The target was a phospholipase/carboxylesterase from Veillonellaceae.

Target sequence: MIEEKALYIDSIPCLVVVPTEDVRGVVIFYHGWSSCKELQSLRARIMASYGYAVIVPDALNHGQRGLIDYDDKQAYPLFWQAVLQSTQEAGALIAYGEAHWPEQKIFVAGHSMGGITALGVVAAQEKVCGAAALNGSGWWNESDRRFRAAWKIDRTSEWQTLLPHIDAADPYNRVEVLSNKSVLLLNGGADDVVDKAAQALYACKLKTAGADVQSVIYDGLGHFVTTNMMGDVVQWLNERIAATGR

Starting nanobody, numbered sequentially along the chain: EVQLLESGGGEVQPGGSLRLSCAASGFSPFNSVFSWYRQAPGKQREWVSIIYPSGSADYAESVKGRFTISRDNAKNTLYLQMSSLRAEDTAVYYCARVNRDWSLGDESYVEYWGQGTLVTVKP

Predicted complex (target, then binder):
């Protein structure tokens, strides 16, 4: 049986989805652009059915944190502000997980913007054991460049203000801190929203740095999540909570 | 103002073909993810197909290989080409704009629905 409830963690609106029996691990799951915590319920319930307690926060300017016009190209700097804010807020969510499940490993995961966020969080937070990114990227600057080129969105003066913060937090610039962590990179082979090539370059850099990295490209799949992808996340999690070695 | 207007429904013989259109106004083609759903008489509405702004697409297993979704971003118009039609394809077909975080065919991702167009495959 699975219990799902909405609550605030340090003023962050969250959905918390927990199996009623033994909890085997903790996952913080980040949603995508224009989405919210409630739209992650099925993904969270899949993970909870396998024994994971799942915490799903609303990102800045999403869900219960105010809404914006996500179709407005002028809103795009707010994408990165949401990513950066979620990375800074992860400590509160981790503390909640530790307080409620003190003996369990903590992982982060997410789709699209949420996958981008998860890869930033794992690089920033020592207590996070690993990350699973679904259609995300661990090279933030390069993914932004490719997205803007494909959709003809100029980098404005607002981008220049954000750039030092993006570069400082960009997982691509922090791979050395991941050498003792696990990273799962799942990408649609036909994804034209978040370019799989930037993620492939990140995967290569992780490998060179000695991290436990696993990459899967789903041939023909676009920018979305399937039941098979969620199954691969669960299997990867199961393998990592069982591992005791170096 | 946002609007989704389906057209192209009608009657067709088994094995026949039909092309549905959906005119989307008030939506940015840059950001819009569109989907087709259908509802057969007495049944629950079910997902048929989805298409991203780039043209990347996926299909329900029951229509894979027979249906093709496409879009014309310049006209902000969505299409469903249906071929090898069967009696089981008789339904009201709805176009929809869905959240970019869509997965698993769940209707909770639908942000806007069209009014629907009826497709009848005669016995």
């Amino acid at each position: 049986m699975i219990e799902e409830k909405a609550l605030y963690i340090d003023s962050i609106p969250c959905l918390v989805v927990v199996p009623t029996e033994d909890v085997r691990g903790v996952v913080i799951f980040y949603h995508g652009w224009s989405s919210c915590k409630e739209l992650q319920s099925l993904r969270a319930r899949i993970m909870a059915s396998y024994g994971y307690a799942v915490i799903v926060p609303d990102a800045l300017n999403h869900g219960q944190r105010g809404l914006i016009d996500y179709d407005d190209k002028q809103a795009y700097p707010l994408f990165w502000q949401a990513v950066l804010q979620s990375t800074q807020e992860a400590g509160a969510l981790i503390a909640y997980g530790e307080a409620h499940w003190p003996e369990q490993k903590i992982f982060v995961a997410g789709h699209s913007m949420g996958g981008i966020t998860a890869l930033g969080v794992v690089a920033a937070q020592e207590k996070v054991c690993g990350a699973a990114a679904l259609n995300g990227s661990g090279w933030w600057n390069e993914s932004d460049r490719r997205f803007r080129a494909a959709w003809k969105i100029d980098r404005t003066s607002e981008w220049q203000t954000l750039l030092p913060h993006i570069d400082a937090a960009d997982p691509y610039n922090r791979v050395e801190v991941l050498s003792n962590k696990s990273v799962l990179l799942l990408n649609g082979g036909a994804d034209d929203v978040v370019d799989k090539a930037a993620q492939a370059l990140y995967a290569c850099k992780l490998k060179t740095a000695g991290a436990d990295v696993q990459s899967v490209i789903y041939d023909g799949l676009g920018h979305f999540v399937t039941t098979n992808m969620m199954g691969d996340v669960v299997q990867w999690l199961n393998e990592r909570i069982a591992a005791t070695g170096r | 103002e946002v609007q989704l207007l389906e057209s192209g429904g009608g009657e067709v013989q088994p094995g026949g073909s039909l092309r549905l259109s959906c005119a989307a106004s008030g939506f940015s083609p840059f950001n819009s993810v569109f989907s087709w759903y259908r509802q057969a008489p007495g049944k629950q509405r079910e997902w048929v197909s989805i298409i991203y702004p780039s043209g990347s697409a996926d299909y329900a297993e029951s229509v894979k290989g027979r249906f093709t979704i496409s879009r014309d971003n310049a006209k902000n118009t969505l299409y469903l080409q249906m071929s090898s039609l069967r009696a089981e394809d008789t339904a009201v077909y709805y176009c929809a704009r869905v959240n970019r975080d869509w997965s698993l065919g769940d209707e909770s991702y639908v942000e806007y629905w069209g009014q629907g167009t009826l497709v009848t495959v005669k016995p």

All structures here were predicted, and every effect on binding was computed from the modelled interface rather than measured.

## Mutant 1: N31L

The first swap put leucine in place of the binder's Asn31, in CDR1. The asparagine had rested against the target's Asp71 and hydrogen-bonded to the backbone of that residue and of Tyr70.

The swap was predicted to improve binding, and this mutant became the working design. Leu31 lay against a different patch of the target, Phe147 and Trp151. Elsewhere, the binder's Ser28, Phe30 and Asp101 picked up contacts with the target's Asp71, Asp72 and Gly32, respectively. Covering aromatic surface with a nonpolar side chain was probably worth more than the lost hydrogen bonds, which had to compete with water.

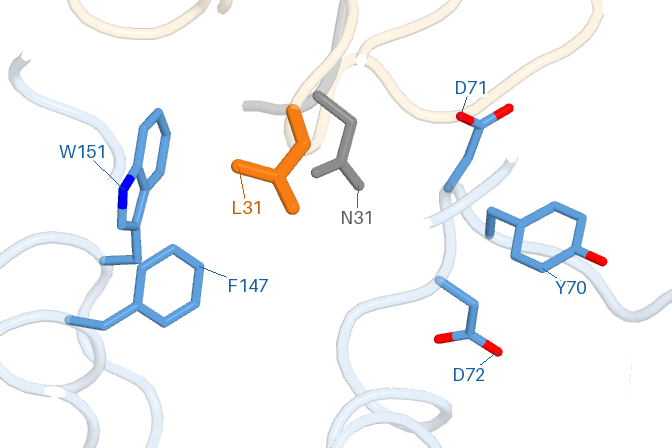
The N31L site, with the old side chain in gray, the new one in orange, and target residues including Asp71, Phe147 and Trp151 in blue. Here and below, any dashes link polar atoms that lie close in one sampled model; the text counts only contacts that most of the models share.

## Mutant 2: R100N

In CDR3 of the working design, Arg100 formed a salt bridge with the target's Asp71. This mutant replaced it with the shorter, neutral asparagine.

Predicted affinity fell, so the arginine stayed. Asn100 only grazed the target's Trp33, Ser34, His111 and His223, and the binder's Ser28 also came away from Asp71. The likely cost was giving up a charge pair for a side chain that found no firm partner.

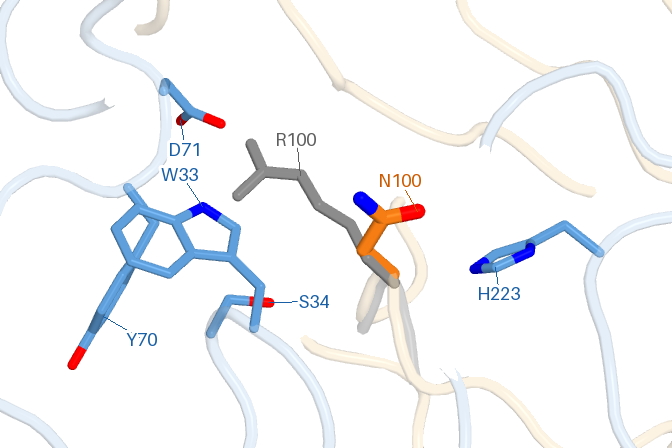
R100N shown with the target's Trp33, Ser34, Tyr70, Asp71 and His223.

## Mutant 3: R97S

Arg97, another CDR3 arginine paired with the target's Asp71, was cut down to serine.

This was computed to be strongly unfavorable and was not kept. The mutant could not be placed reliably on the target, leaving no new contacts to interpret. Serine has neither the reach nor the charge of arginine, so the loss of the salt bridge was a plausible cause, although a change in how CDR3 was supported could also have contributed.

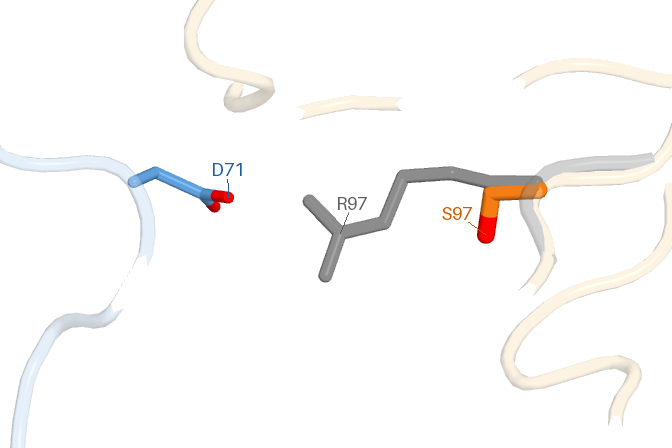
R97S laid onto the working design's pose, beside the target's Asp71.

## Mutant 4: D101Y

Here tyrosine replaced Asp101 in CDR3. The aspartate had hydrogen-bonded to the target's Ser35, Gln40 and His111 and to the backbone of Gly32, while fitting against Gly32 and Ser35. It had also held the target's Arg43 through both a salt bridge and a hydrogen bond from its own backbone.

Predicted affinity was far lower, and the working design kept its aspartate. No dependable model of the complex emerged. Judging from the original geometry, a bulky neutral ring probably could neither fit this polar pocket nor satisfy the groups that had surrounded the carboxylate.

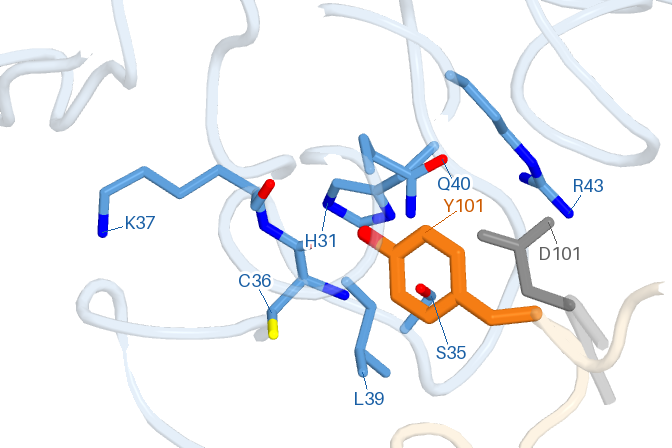
D101Y superimposed on the working design's pose, among target residues including His31, Ser35, Gln40 and Arg43.

## Mutant 5: L31I

The binder's Leu31, which lay against the target's Phe147 and Trp151, was exchanged for its isomer isoleucine.

The swap was predicted to impair binding, and leucine was retained. Ile31 touched the target's Asp71 instead of the aromatic patch. The binder's Ser28 lost its contact with that aspartate, and Phe30 parted from the target's Asp72 and Ile153. Since the two side chains are similarly hydrophobic, shape was the likely difference: isoleucine branches next to the backbone, whereas leucine carries its fork farther out, where it could meet the rings.

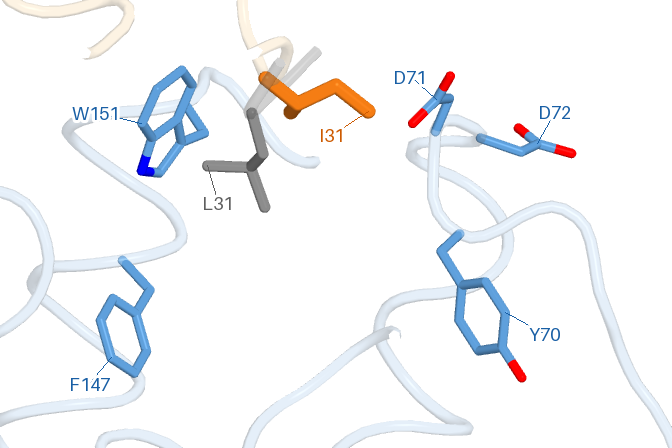
L31I with the target's Asp71, Asp72, Phe147 and Trp151.

## Mutant 6: D101E

This swap lengthened the binder's Asp101 by one methylene while preserving its charge. The aspartate had been bonded to the target's Gly32, Ser35, Gln40, Arg43 and His111.

Predicted affinity fell sharply, and the mutant was set aside. Its placement on the target was too uncertain to support a description of contacts. The result suggested that negative charge alone was not enough, and that the pocket needed the carboxylate at the distance from the backbone that aspartate provides.

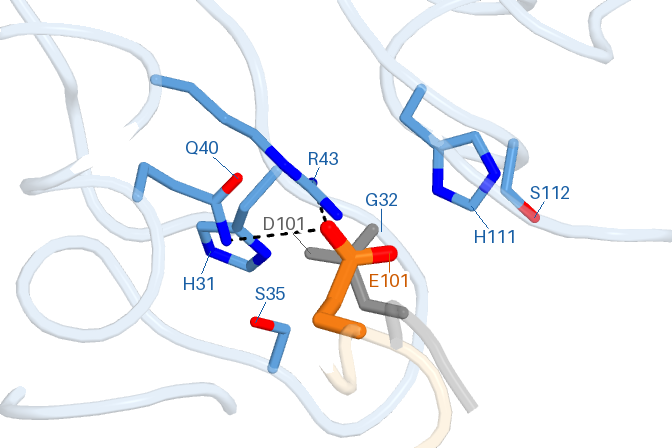
D101E amid target residues including Gly32, Ser35, Gln40, Arg43 and His111.

## Mutant 7: Y52R

In CDR2, Tyr52 was changed to arginine. The tyrosine had stretched along the target's Gly222, His223 and Phe224, with a hydrogen bond to the His223 backbone.

Predicted affinity was essentially unchanged, and the working design stayed as it was. Arg52 gave up those contacts and leaned on the target's Asp192, while the binder's Arg100 gained a contact with the target's Trp33. Placing a positive charge near an acidic residue may have offset the loss of the ring, though no salt bridge was modelled.

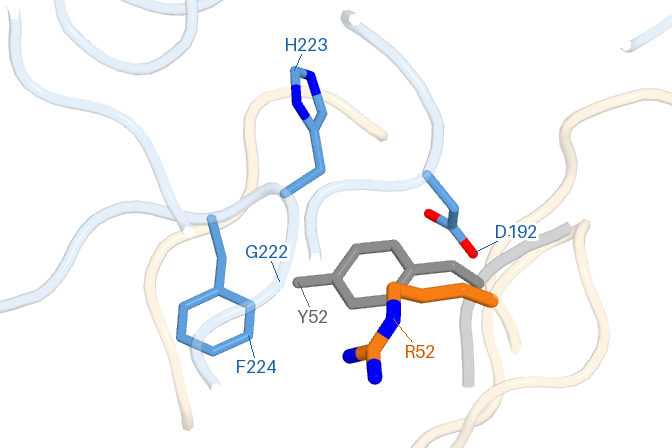
Y52R next to the target's Asp192, Gly222, His223 and Phe224.

## Mutant 8: Y52L

Leucine was then tried in place of the same Tyr52, whose contacts ran from the target's Gly222 to Phe224.

This swap was predicted to diminish binding and was dropped. Leu52 reached only Gly222, and the binder's Phe30 lost touch with the target's Trp151. Like arginine, leucine surrendered the hydrogen bond and most of the packing, but it apparently offered nothing in exchange.

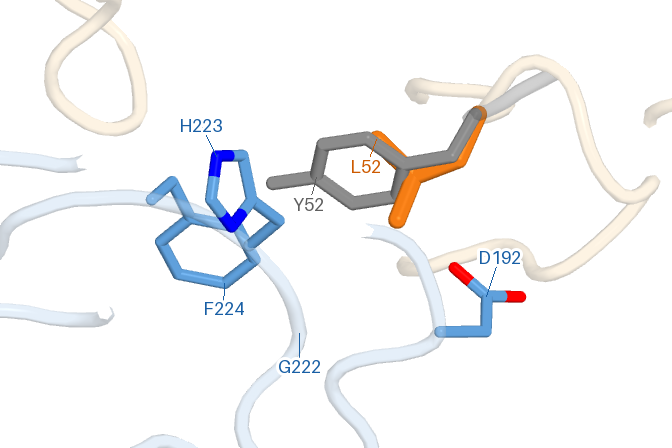
Y52L with target residues Asp192 and Gly222 through Phe224.

## Mutant 9: D58I

Asp58 in CDR2 sat against the ring of the target's Phe224. This mutant made it a nonpolar isoleucine.

The swap was computed to be about neutral and was not carried forward. Ile58 touched the same phenylalanine. In CDR3, the backbone of Trp102 gained a hydrogen bond to the target's Arg43 and lost one to Val225, while the binder's Tyr109 lost its bond to Arg43. A hydrophobic residue might seem a better neighbor for a phenyl ring, but isoleucine reached no additional target residue, and any benefit may have been cancelled by those shifts.

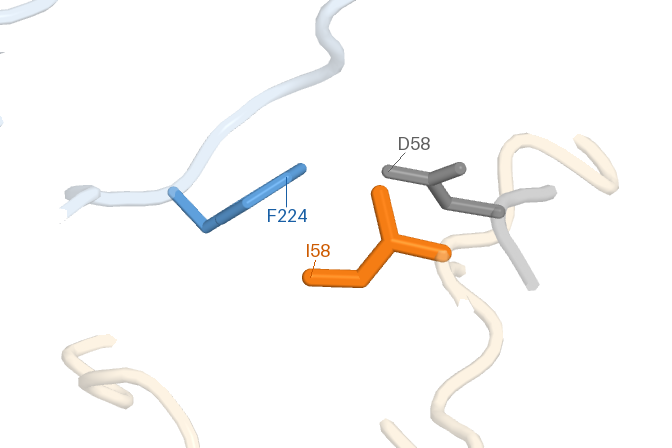
D58I beside the target's Phe224.

## Mutant 10: Y109F

This swap removed the hydroxyl from Tyr109 in CDR3. The tyrosine had rested on the target's Leu39 and hydrogen-bonded to both the Leu39 backbone and Arg43.

Predicted affinity rose, and Y109F joined N31L in the working design. Phe109 nestled against Leu39 and Arg43. New hydrogen bonds appeared nearby, from the backbones of the binder's Asp101 and Trp102 to the target's His111 and Arg43, respectively, and from the Trp102 side chain to the target's His223 backbone. The hydroxyl's bonds may not have repaid the cost of shedding water, or its removal may have let CDR3 settle more closely.

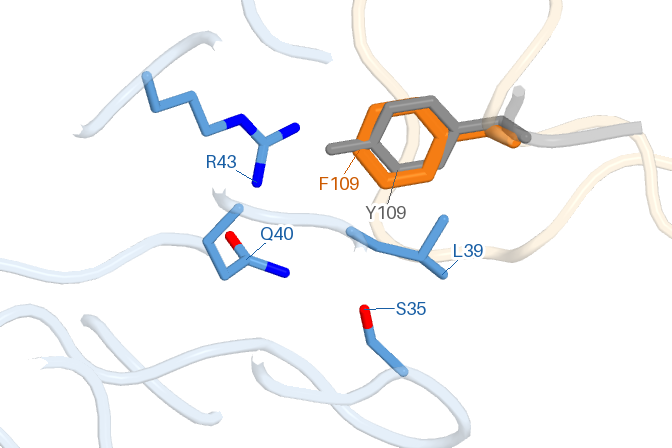
Y109F with the target's Ser35, Leu39, Gln40 and Arg43.

## Mutant 11: D58Y

The binder's Asp58, still in contact with the target's Phe224, was next replaced by tyrosine.

The swap was predicted to boost binding and was added to the working design. Tyr58 kept the Phe224 contact, extended to the target's Gly222 and hydrogen-bonded to the backbone of Ala190, although the binder's Trp102 lost its bond to the target's His223. Because isoleucine had made little difference here, the gain probably came from the ring's reach and its hydroxyl more than from removing the charge.

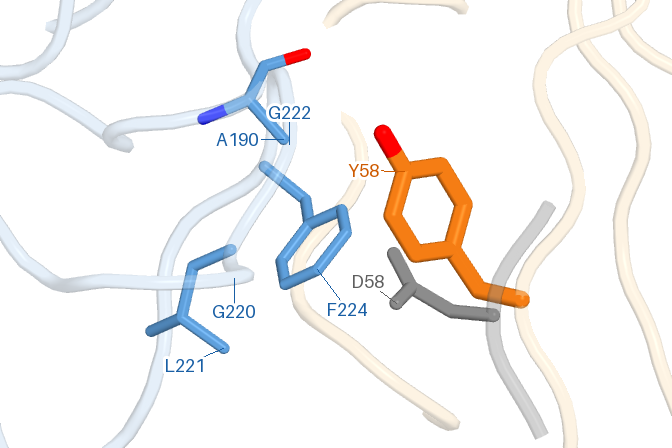
D58Y near target residues including Ala190, Gly222 and Phe224.

## Mutant 12: P53M

Pro53 in CDR2, which touched the target's Trp151, was swapped for the longer, more flexible methionine.

Predicted affinity held about level, so proline remained. Met53 met the same tryptophan, while the binder's Leu104 lost contact with the target's Thr226. The added length seemed to find nothing more to grip.

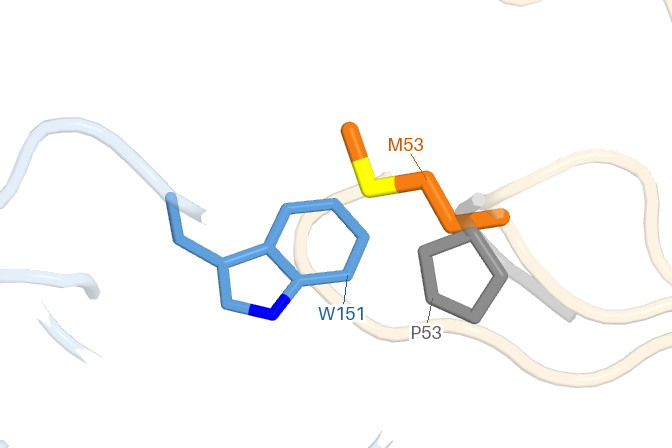
P53M alongside the target's Trp151.

## Mutant 13: P53G

Glycine then replaced the binder's Pro53, removing the ring that lay against the target's Trp151.

The computed effect was negligible, and the swap was not adopted. Gly53 made only marginal contact with Trp151, and the binder's Ser28 gained a hydrogen bond to the backbone of the target's Asp71. Together with the methionine result, this suggested that neither proline's rigidity nor its packing contributed much.

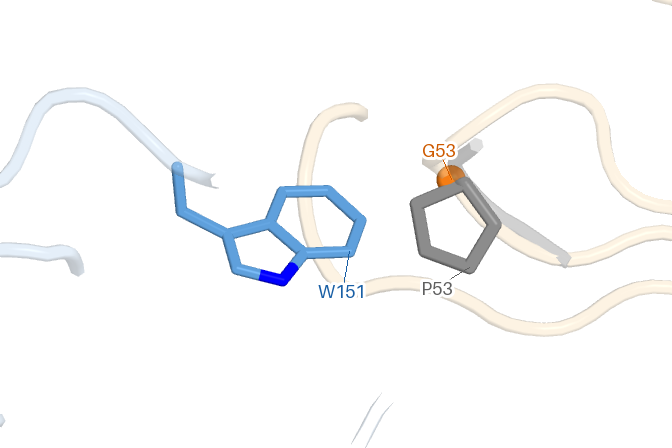
P53G shown with the target's Trp151.

## Mutant 14: S54T

Ser54 in CDR2 touched the target's Trp151 and hydrogen-bonded to Asp192. Changing it to threonine added a methyl group.

Predicted affinity was much the same, and the working design retained serine. Thr54 preserved both interactions and added some packing against Asp192. The hydroxyl common to both residues probably did the useful work.

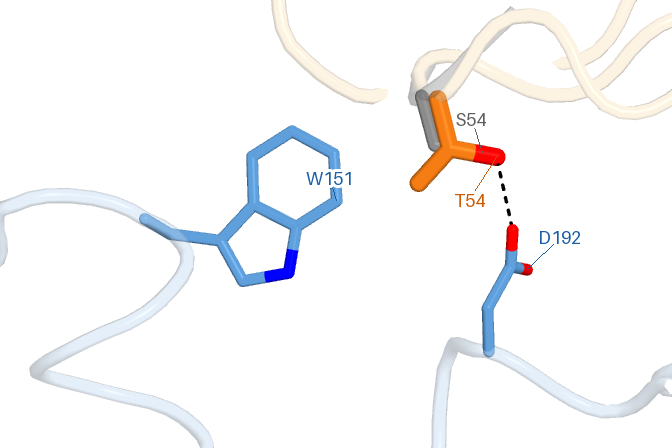
S54T with the target's Trp151 and Asp192.

## Mutant 15: D101G

This swap to glycine deleted the side chain of the binder's Asp101, which had engaged the target's Gly32, Ser35, Gln40, Arg43 and His111.

It was predicted to impair binding severely and was discarded. Gly101 kept only the backbone hydrogen bond to Arg43. The binder's Asn99 and Ser103 also lost their packing against the target's Ser35 and Val225, respectively. Glycine could hardly have crowded the pocket, so the result pointed to the value of the carboxylate's own bonds, perhaps along with a cost from a looser loop.

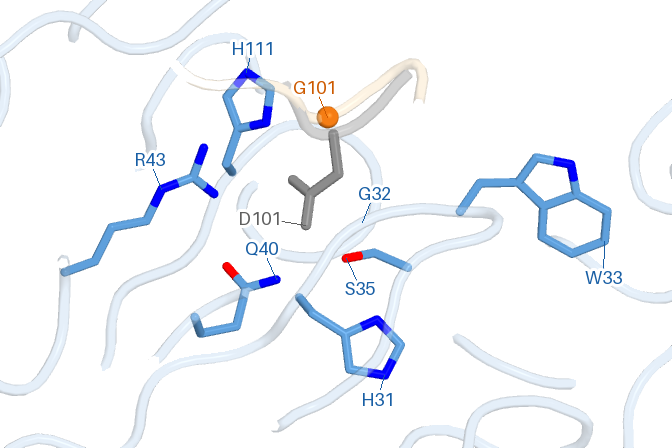
D101G among target residues including Gly32, Ser35, Gln40, Arg43 and His111.

## What the predictions favored

The best design in the series was mutant 11, which carried N31L, D58Y and Y109F. Its interface was modelled with confidence, and its predicted affinity was far higher than that of the starting nanobody.

Final sequence: EVQLLESGGGEVQPGGSLRLSCAASGFSPFLSVFSWYRQAPGKQREWVSIIYPSGSAYYAESVKGRFTISRDNAKNTLYLQMSSLRAEDTAVYYCARVNRDWSLGDESFVEYWGQGTLVTVKP

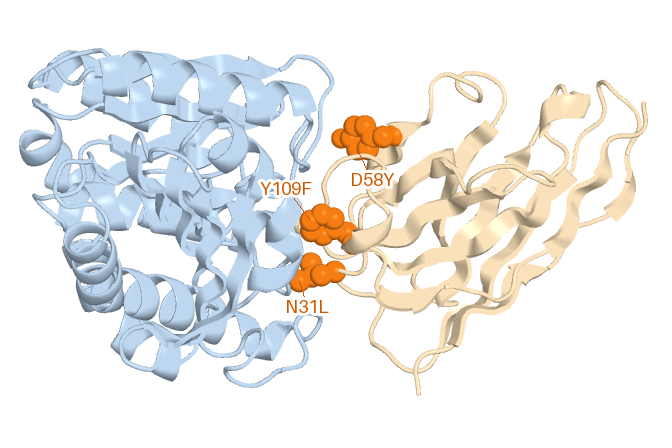
The whole final complex, with the target in pale blue, the binder in pale orange and the side chains that differ from the start as orange spheres.

Above all, the predictions favored aspartate at binder position 101, in the polar pocket by the target's Arg43, and arginine at 97, facing the target's Asp71. Arginine was also preferred to asparagine at 100. The binder's Trp102 and Leu104 covered the target's Phe224 in the final model, but neither was varied.

Around that core, the predictions favored leucine at 31 against the target's Trp151, phenylalanine at 109 against Leu39 and Arg43, and tyrosine at 58 spanning Phe224 and the Ala190 backbone. Position 52 did about equally well with tyrosine or arginine, both long side chains with polar ends. Position 53 tolerated very different residues, and 54 accepted either serine or threonine.

The changes to avoid, by these predictions, were resizing Asp101 even with its charge intact, trading the CDR3 arginines for short neutral residues, and using isoleucine at 31 or leucine at 52.